# Editing a minibinder against a Herbaspirillum NlpC/P60 protein

The target is an NlpC/P60 domain-containing protein from Herbaspirillum.

Target sequence: MSRLRELNRYVGRRYDPASFDCADLAVLLQRDLFGKKIVMPTHRARRLAPAAAIERYRAELGRPIERHEIQDGDVVLICSDFIHIGTLFHVNGAWCVLHNSRSLGGVWLHRLSDLPALNLFIEGYYRWN

Starting minibinder: MKSPVVKAYIKRLEDGKVALVLQRADGSESTFEFPNYDPDDPLFKKAMYLSSIMFEDDNGNVYEVKKGELTKIK

All structures here are computed, so every effect on binding is a prediction rather than a measurement.

## E64P and K66S

The predicted verdict on E64P with K66S is much weaker binding. In the starting design, the binder's fifth strand forms salt bridges from E64 to target R111 and from K66 to target D114. The edits remove both charges and put proline, which has no backbone NH, into a strand. The candidate cannot be placed reliably on the target, so lost pairing and a distorted strand are both only possible explanations. The starting sequence remains the working design.

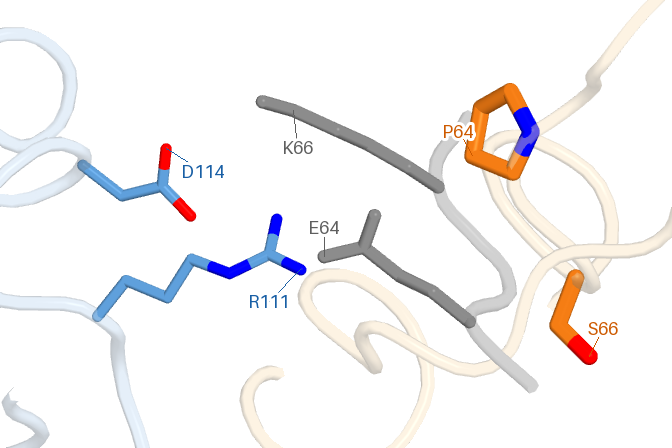
E64P and K66S are laid onto the earlier pose beside target R111 and D114, with old side chains gray, new ones orange and target residues blue. Dashes in these pictures mark polar contacts in a single prediction; some don't hold up in repeat predictions, and the text doesn't count them.

## N36G and L43I

If N36G and L43I are introduced, binding is expected to improve greatly. Binder N36, in a loop, hydrogen-bonds to the backbone of target R9 and lies against G12 and R13. Glycine instead makes a backbone-to-backbone hydrogen bond with G12, perhaps because its flexibility lets the two loops fit more closely.

In the binder's helix, I43 keeps leucine's contact with target G105 and adds L104. Binder F32 also settles against target N8 and V11, and binder F34 against G12. Neither edit can be credited alone, and both enter the working design.

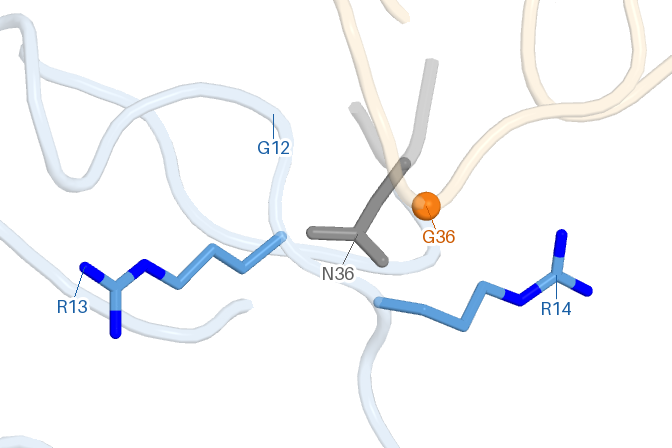
N36G is shown with target G12, R13 and R14, the old binder laid onto the new pose.

## E33Y and G36D

E33Y with G36D makes predicted binding weaker. Aspartate at 36 gives up the backbone bond to target G12 and only grazes G12 through R14, forming no salt bridge with either arginine. On the third strand, tyrosine at 33 loses glutamate's faint contact with target V11. Binder Y37 also loses its hydrogen bonds to target W108 and the L104 backbone. I suspect a disturbed loop, though either edit could contribute, and neither is kept.

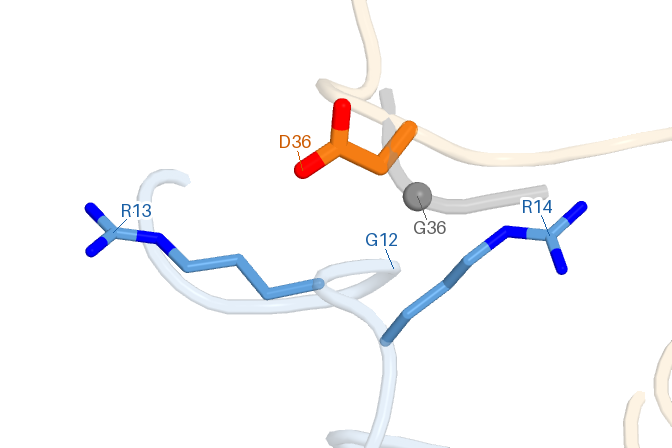
G36D is shown beside target G12, R13 and R14.

## E64M

For E64M, the computed effect on binding is about neutral. The salt bridge to target R111 gives way to a glancing methionine contact, while binder S52 comes against R111 and binder F44 against target W108. Contacts with target L104 and L109 are lost. Either the bridge is worth little or the rearrangement compensates for it. The working design keeps E64.

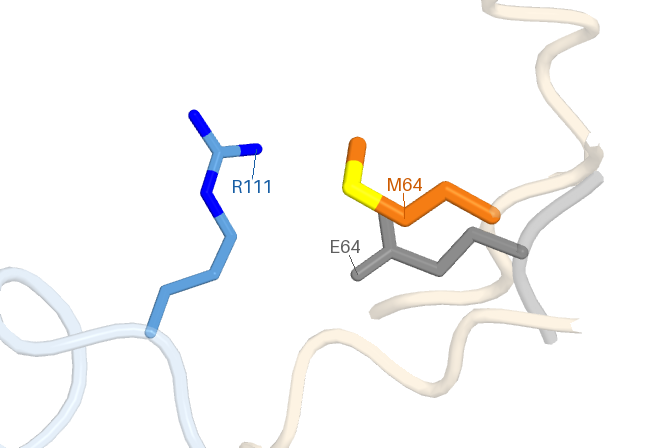
E64M is shown next to target R111.

## E33W

Carrying E33W, the modelled complex appears less stable than the working design's. Glutamate only brushes target V11, and the much larger indole does no more than brush V11 and G12. Meanwhile binder F34 leaves target W108, and binder Y37 and K46 lose their hold on L104. The extra bulk seems to unsettle its neighbors without finding a surface to cover, and the edit is dropped.

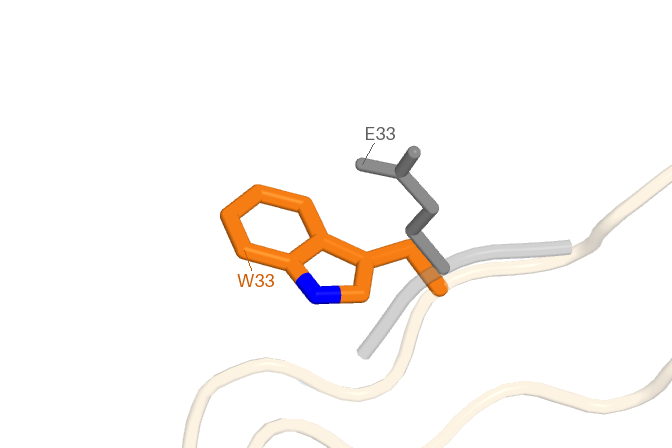
E33W is shown with no target residue near enough to draw.

## V62A

V62A is predicted to weaken binding. Valine on the binder's fifth strand rests against target N92, whereas alanine scarcely reaches N92 or L4. Binder F44 and E56 gain contacts with target W108 and R5, respectively, but apparently these do not replace the fit of valine's branched side chain. V62 stays.

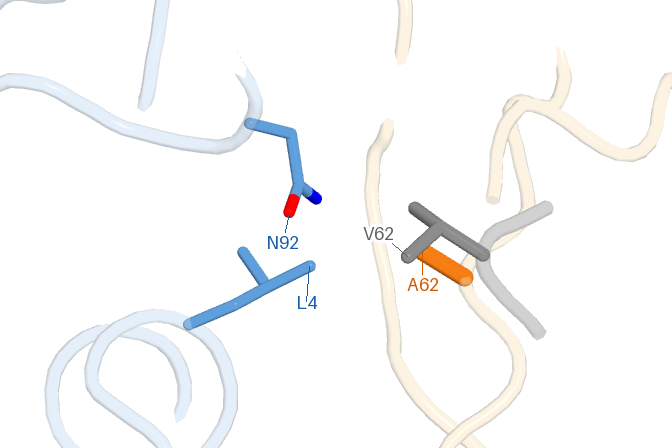
V62A is shown with target L4 and N92.

## F32V and M54D

For F32V with M54D, the computed verdict is poorer binding. Valine on the third strand loses phenylalanine's contacts with target N8 and V11. On the fourth strand, aspartate keeps methionine's contact with target L4 and backbone hydrogen bond to N8, but trades L109 for a salt bridge to R111. Short reach at 32 could be the cost, as could a charge beside leucines at 54. Both edits are set aside.

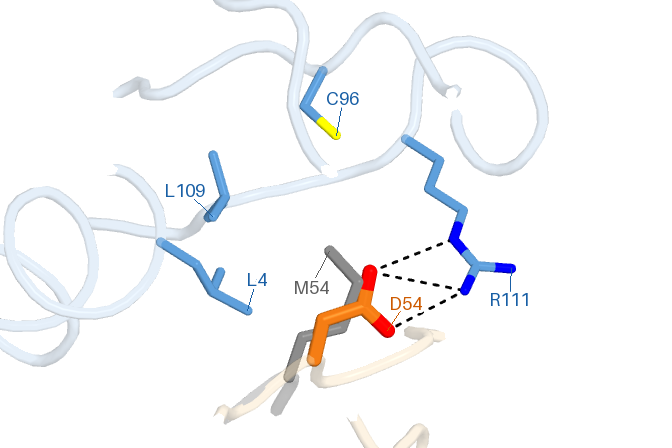
M54D is shown among target L4, C96, L109 and R111.

## M54D and E64K

If M54D is introduced with E64K, binding is expected to weaken sharply. Binder D54 again pairs with target R111, but position 64 now presents that arginine with a positive charge. Binder F34 and K46 also lose contact with target W108 and L104. Since an uncharged methionine at 64 is tolerated, repulsion from lysine may be adding to the cost of replacing M54, although the pair does not separate these effects. The working design is unchanged.

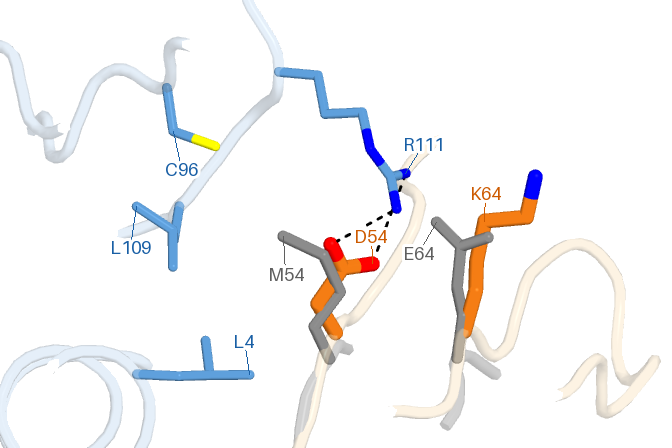
M54D and E64K are shown with target L4, C96, L109 and R111.

## E56S

E56S makes modelled binding weaker. Glutamate on the fourth strand hydrogen-bonds to target S2 and has a backbone hydrogen bond with R5, while serine only skims S2, L4 and R5. Neighboring binder D57 loses its own backbone bond to R5. Serine is polar but probably too short to secure this end of the interface, and E56 is retained.

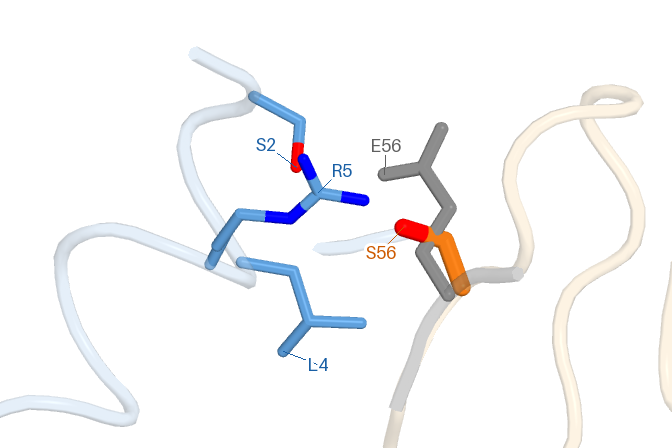
E56S is shown near target S2, L4 and R5.

## F32L

The predicted effect of F32L is favorable for binding. Leucine keeps the contact with target N8 and gives up V11, which binder F34 now takes over. Binder Y37 comes against target R14 and binder F44 against W108, although binder K46 and S51 lose contacts with L104 and W108. My reading is that leucine is long enough to reach N8 yet compact enough to let its neighbors settle. F32L joins the working design.

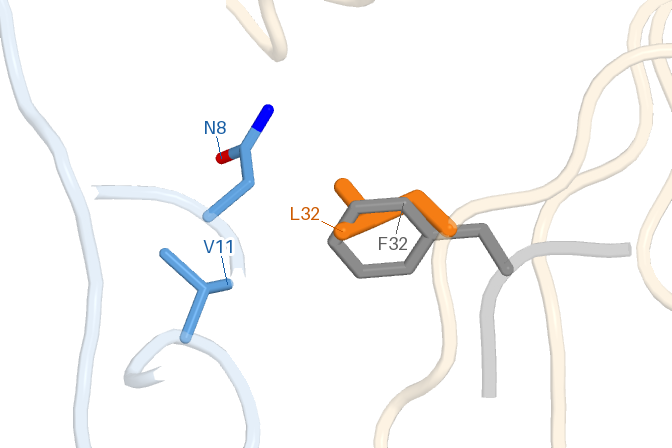
F32L is shown beside target N8 and V11.

## E33M and Y37P

With E33M and Y37P, the computed complex looks less stable than the working design's. Methionine at 33 stays at the margin, lightly touching target V11 and G12. In the loop, tyrosine's contact with target R14 is replaced by a proline contact with G105. Losing the ring against arginine, or restricting the backbone next to binder G36, may outweigh a new hydrogen bond from binder K46 to the backbone of target A117. Neither edit is carried forward.

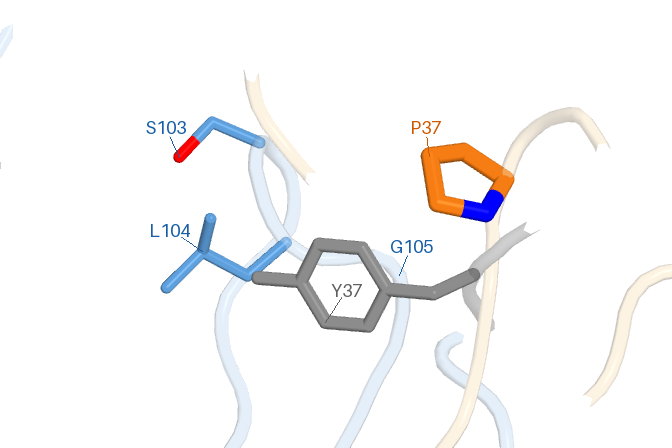
Y37P is shown with target S103, L104 and G105, the old binder laid onto the new pose.

## Y37F

Y37F greatly weakens predicted binding. Only a hydroxyl is removed, yet the ring leaves target R14 for V11, G12 and W108. Farther off, binder S52 loses its hydrogen bond to target R111 and its backbone bond to D114. The hydroxyl may keep the ring in a more polar setting that suits the rest of the interface. More nonpolar contact does not guarantee a better candidate, and Y37 stays.

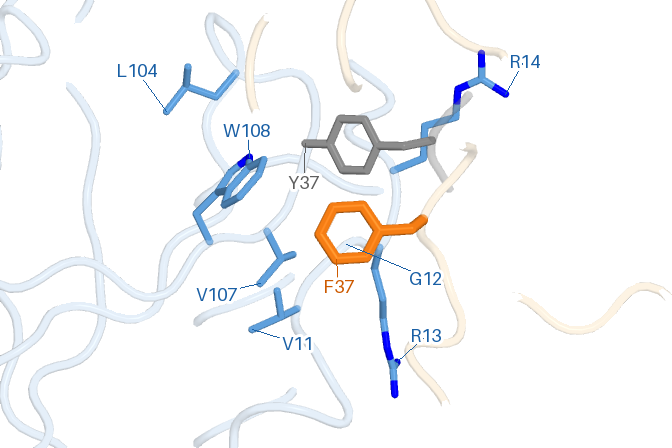
Y37F is shown among target residues including V11, G12, R14 and W108.

## E69K

The modelled verdict on E69K is weaker binding. Neither glutamate nor lysine at this sixth-strand position makes a lasting contact with the target. Binder Y37 loses its contact with target R14, but the contacts do not explain how the charge reversal would cause that. The edit is not kept.

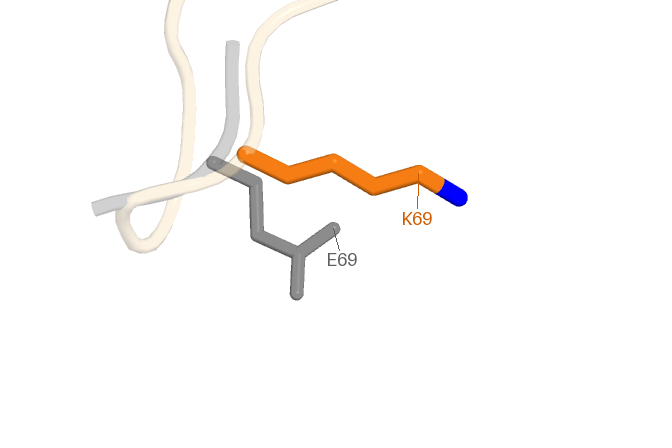
E69K is shown without target residues, none being close enough to draw.

## G36K and F44M

If G36K and F44M go in together, binding is predicted to fall steeply. In the working design, G36 now makes its backbone hydrogen bond with target R14, and F44 in the helix lies against W108. Neither replacement engages the target consistently. The binder shifts, bringing its M1 and K2 to the region of target R9 as its L32, F34 and P35 leave N8, V11 and G12. Losing a loop anchor and an aromatic contact together plausibly frees it to slide. Both edits are dropped.

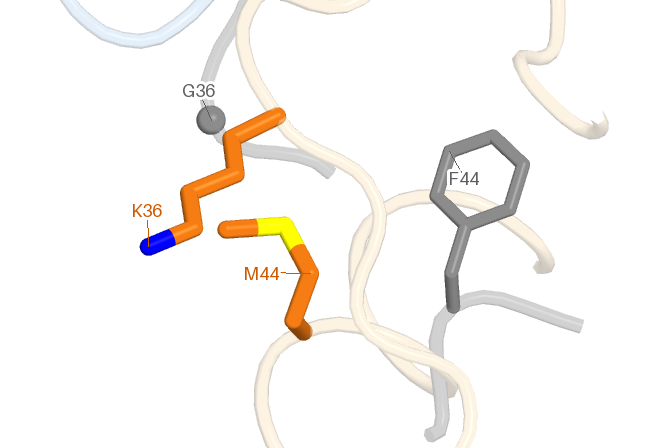
G36K and F44M are shown with the old binder laid onto the new pose and no target residue within drawing range.

## E33Y and A47Q

E33Y with A47Q makes computed binding weaker. Tyrosine, like glutamate, hardly meets target V11. Glutamine in the binder's helix keeps alanine's contact with target W108 and adds L104, so the contacts offer no clear cause. A polar amide may be uncomfortable between those hydrophobic residues, or a ring at 33 may be costly, as tryptophan is. The working design keeps E33 and A47.

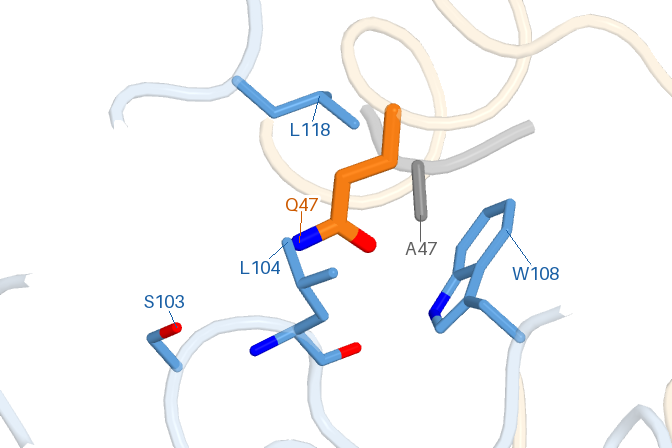
A47Q is shown with target S103, L104, W108 and L118.

## L32Q

For L32Q, the expected effect on binding is unfavorable. Glutamine loses leucine's contact with target N8 and only just reaches R5. Binder F34 parts from target W108, binder Y37 parts from R14, and binder S52 loses its hydrogen bond to R111. The two side chains are similar in size, which suggests that nonpolar character matters here. L32 is retained.

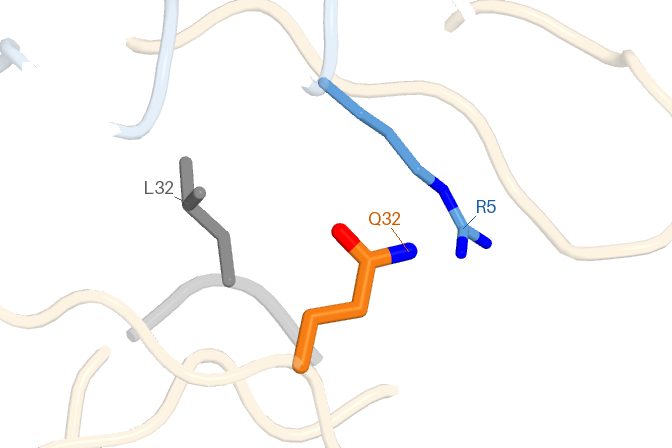
L32Q is shown near target R5, the old binder laid onto the new pose.

## The final design and what the target wants

The best design carries F32L, N36G and L43I, and is predicted to bind far better than the start, with a confidently modelled interface.

Final sequence: MKSPVVKAYIKRLEDGKVALVLQRADGSESTLEFPGYDPDDPIFKKAMYLSSIMFEDDNGNVYEVKKGELTKIK

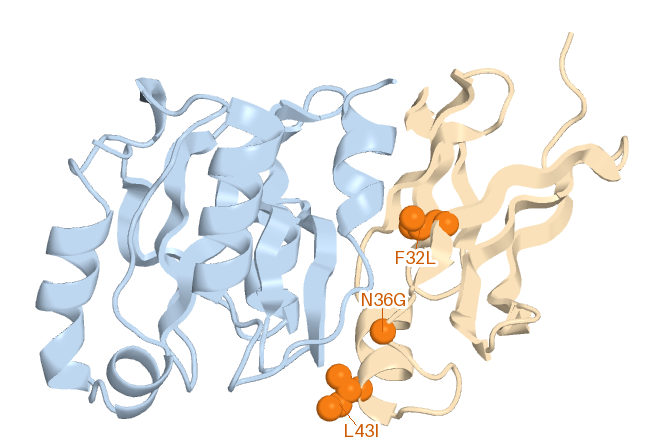
The whole final complex is shown with the target pale blue, the binder pale orange and the side chains that differ from the start as orange spheres.

The predictions favor a nonpolar cover for target W108, supplied by binder F34, F44, A47 and M48. Along target N8 to R14, they favor a medium-sized hydrophobic residue at binder position 32, where leucine beats phenylalanine and glutamine, and tyrosine with its hydroxyl at 37. Glycine at 36 and isoleucine at 43 are favored as a pair, with glycine bonding through its backbone.

On the remaining strands, the favored binder has methionine at 54 against target L4 and V91, a long polar glutamate at 56 reaching S2, and valine at 62 against N92. Binder S51 and S52 hydrogen-bond to target H110 and R111, while binder D58, E64 and K66 pair with target R5, R111 and D114. Of those bridges, the one from E64 appears replaceable.

The predictions argue against shortening binder positions 56 or 62, tryptophan at 33 and lysine at 69. Less certainly, because the edits come in pairs, they also discourage charged residues at 36 or 54, proline at 37 or 64, replacing F44 or A47, and a lysine facing target R111.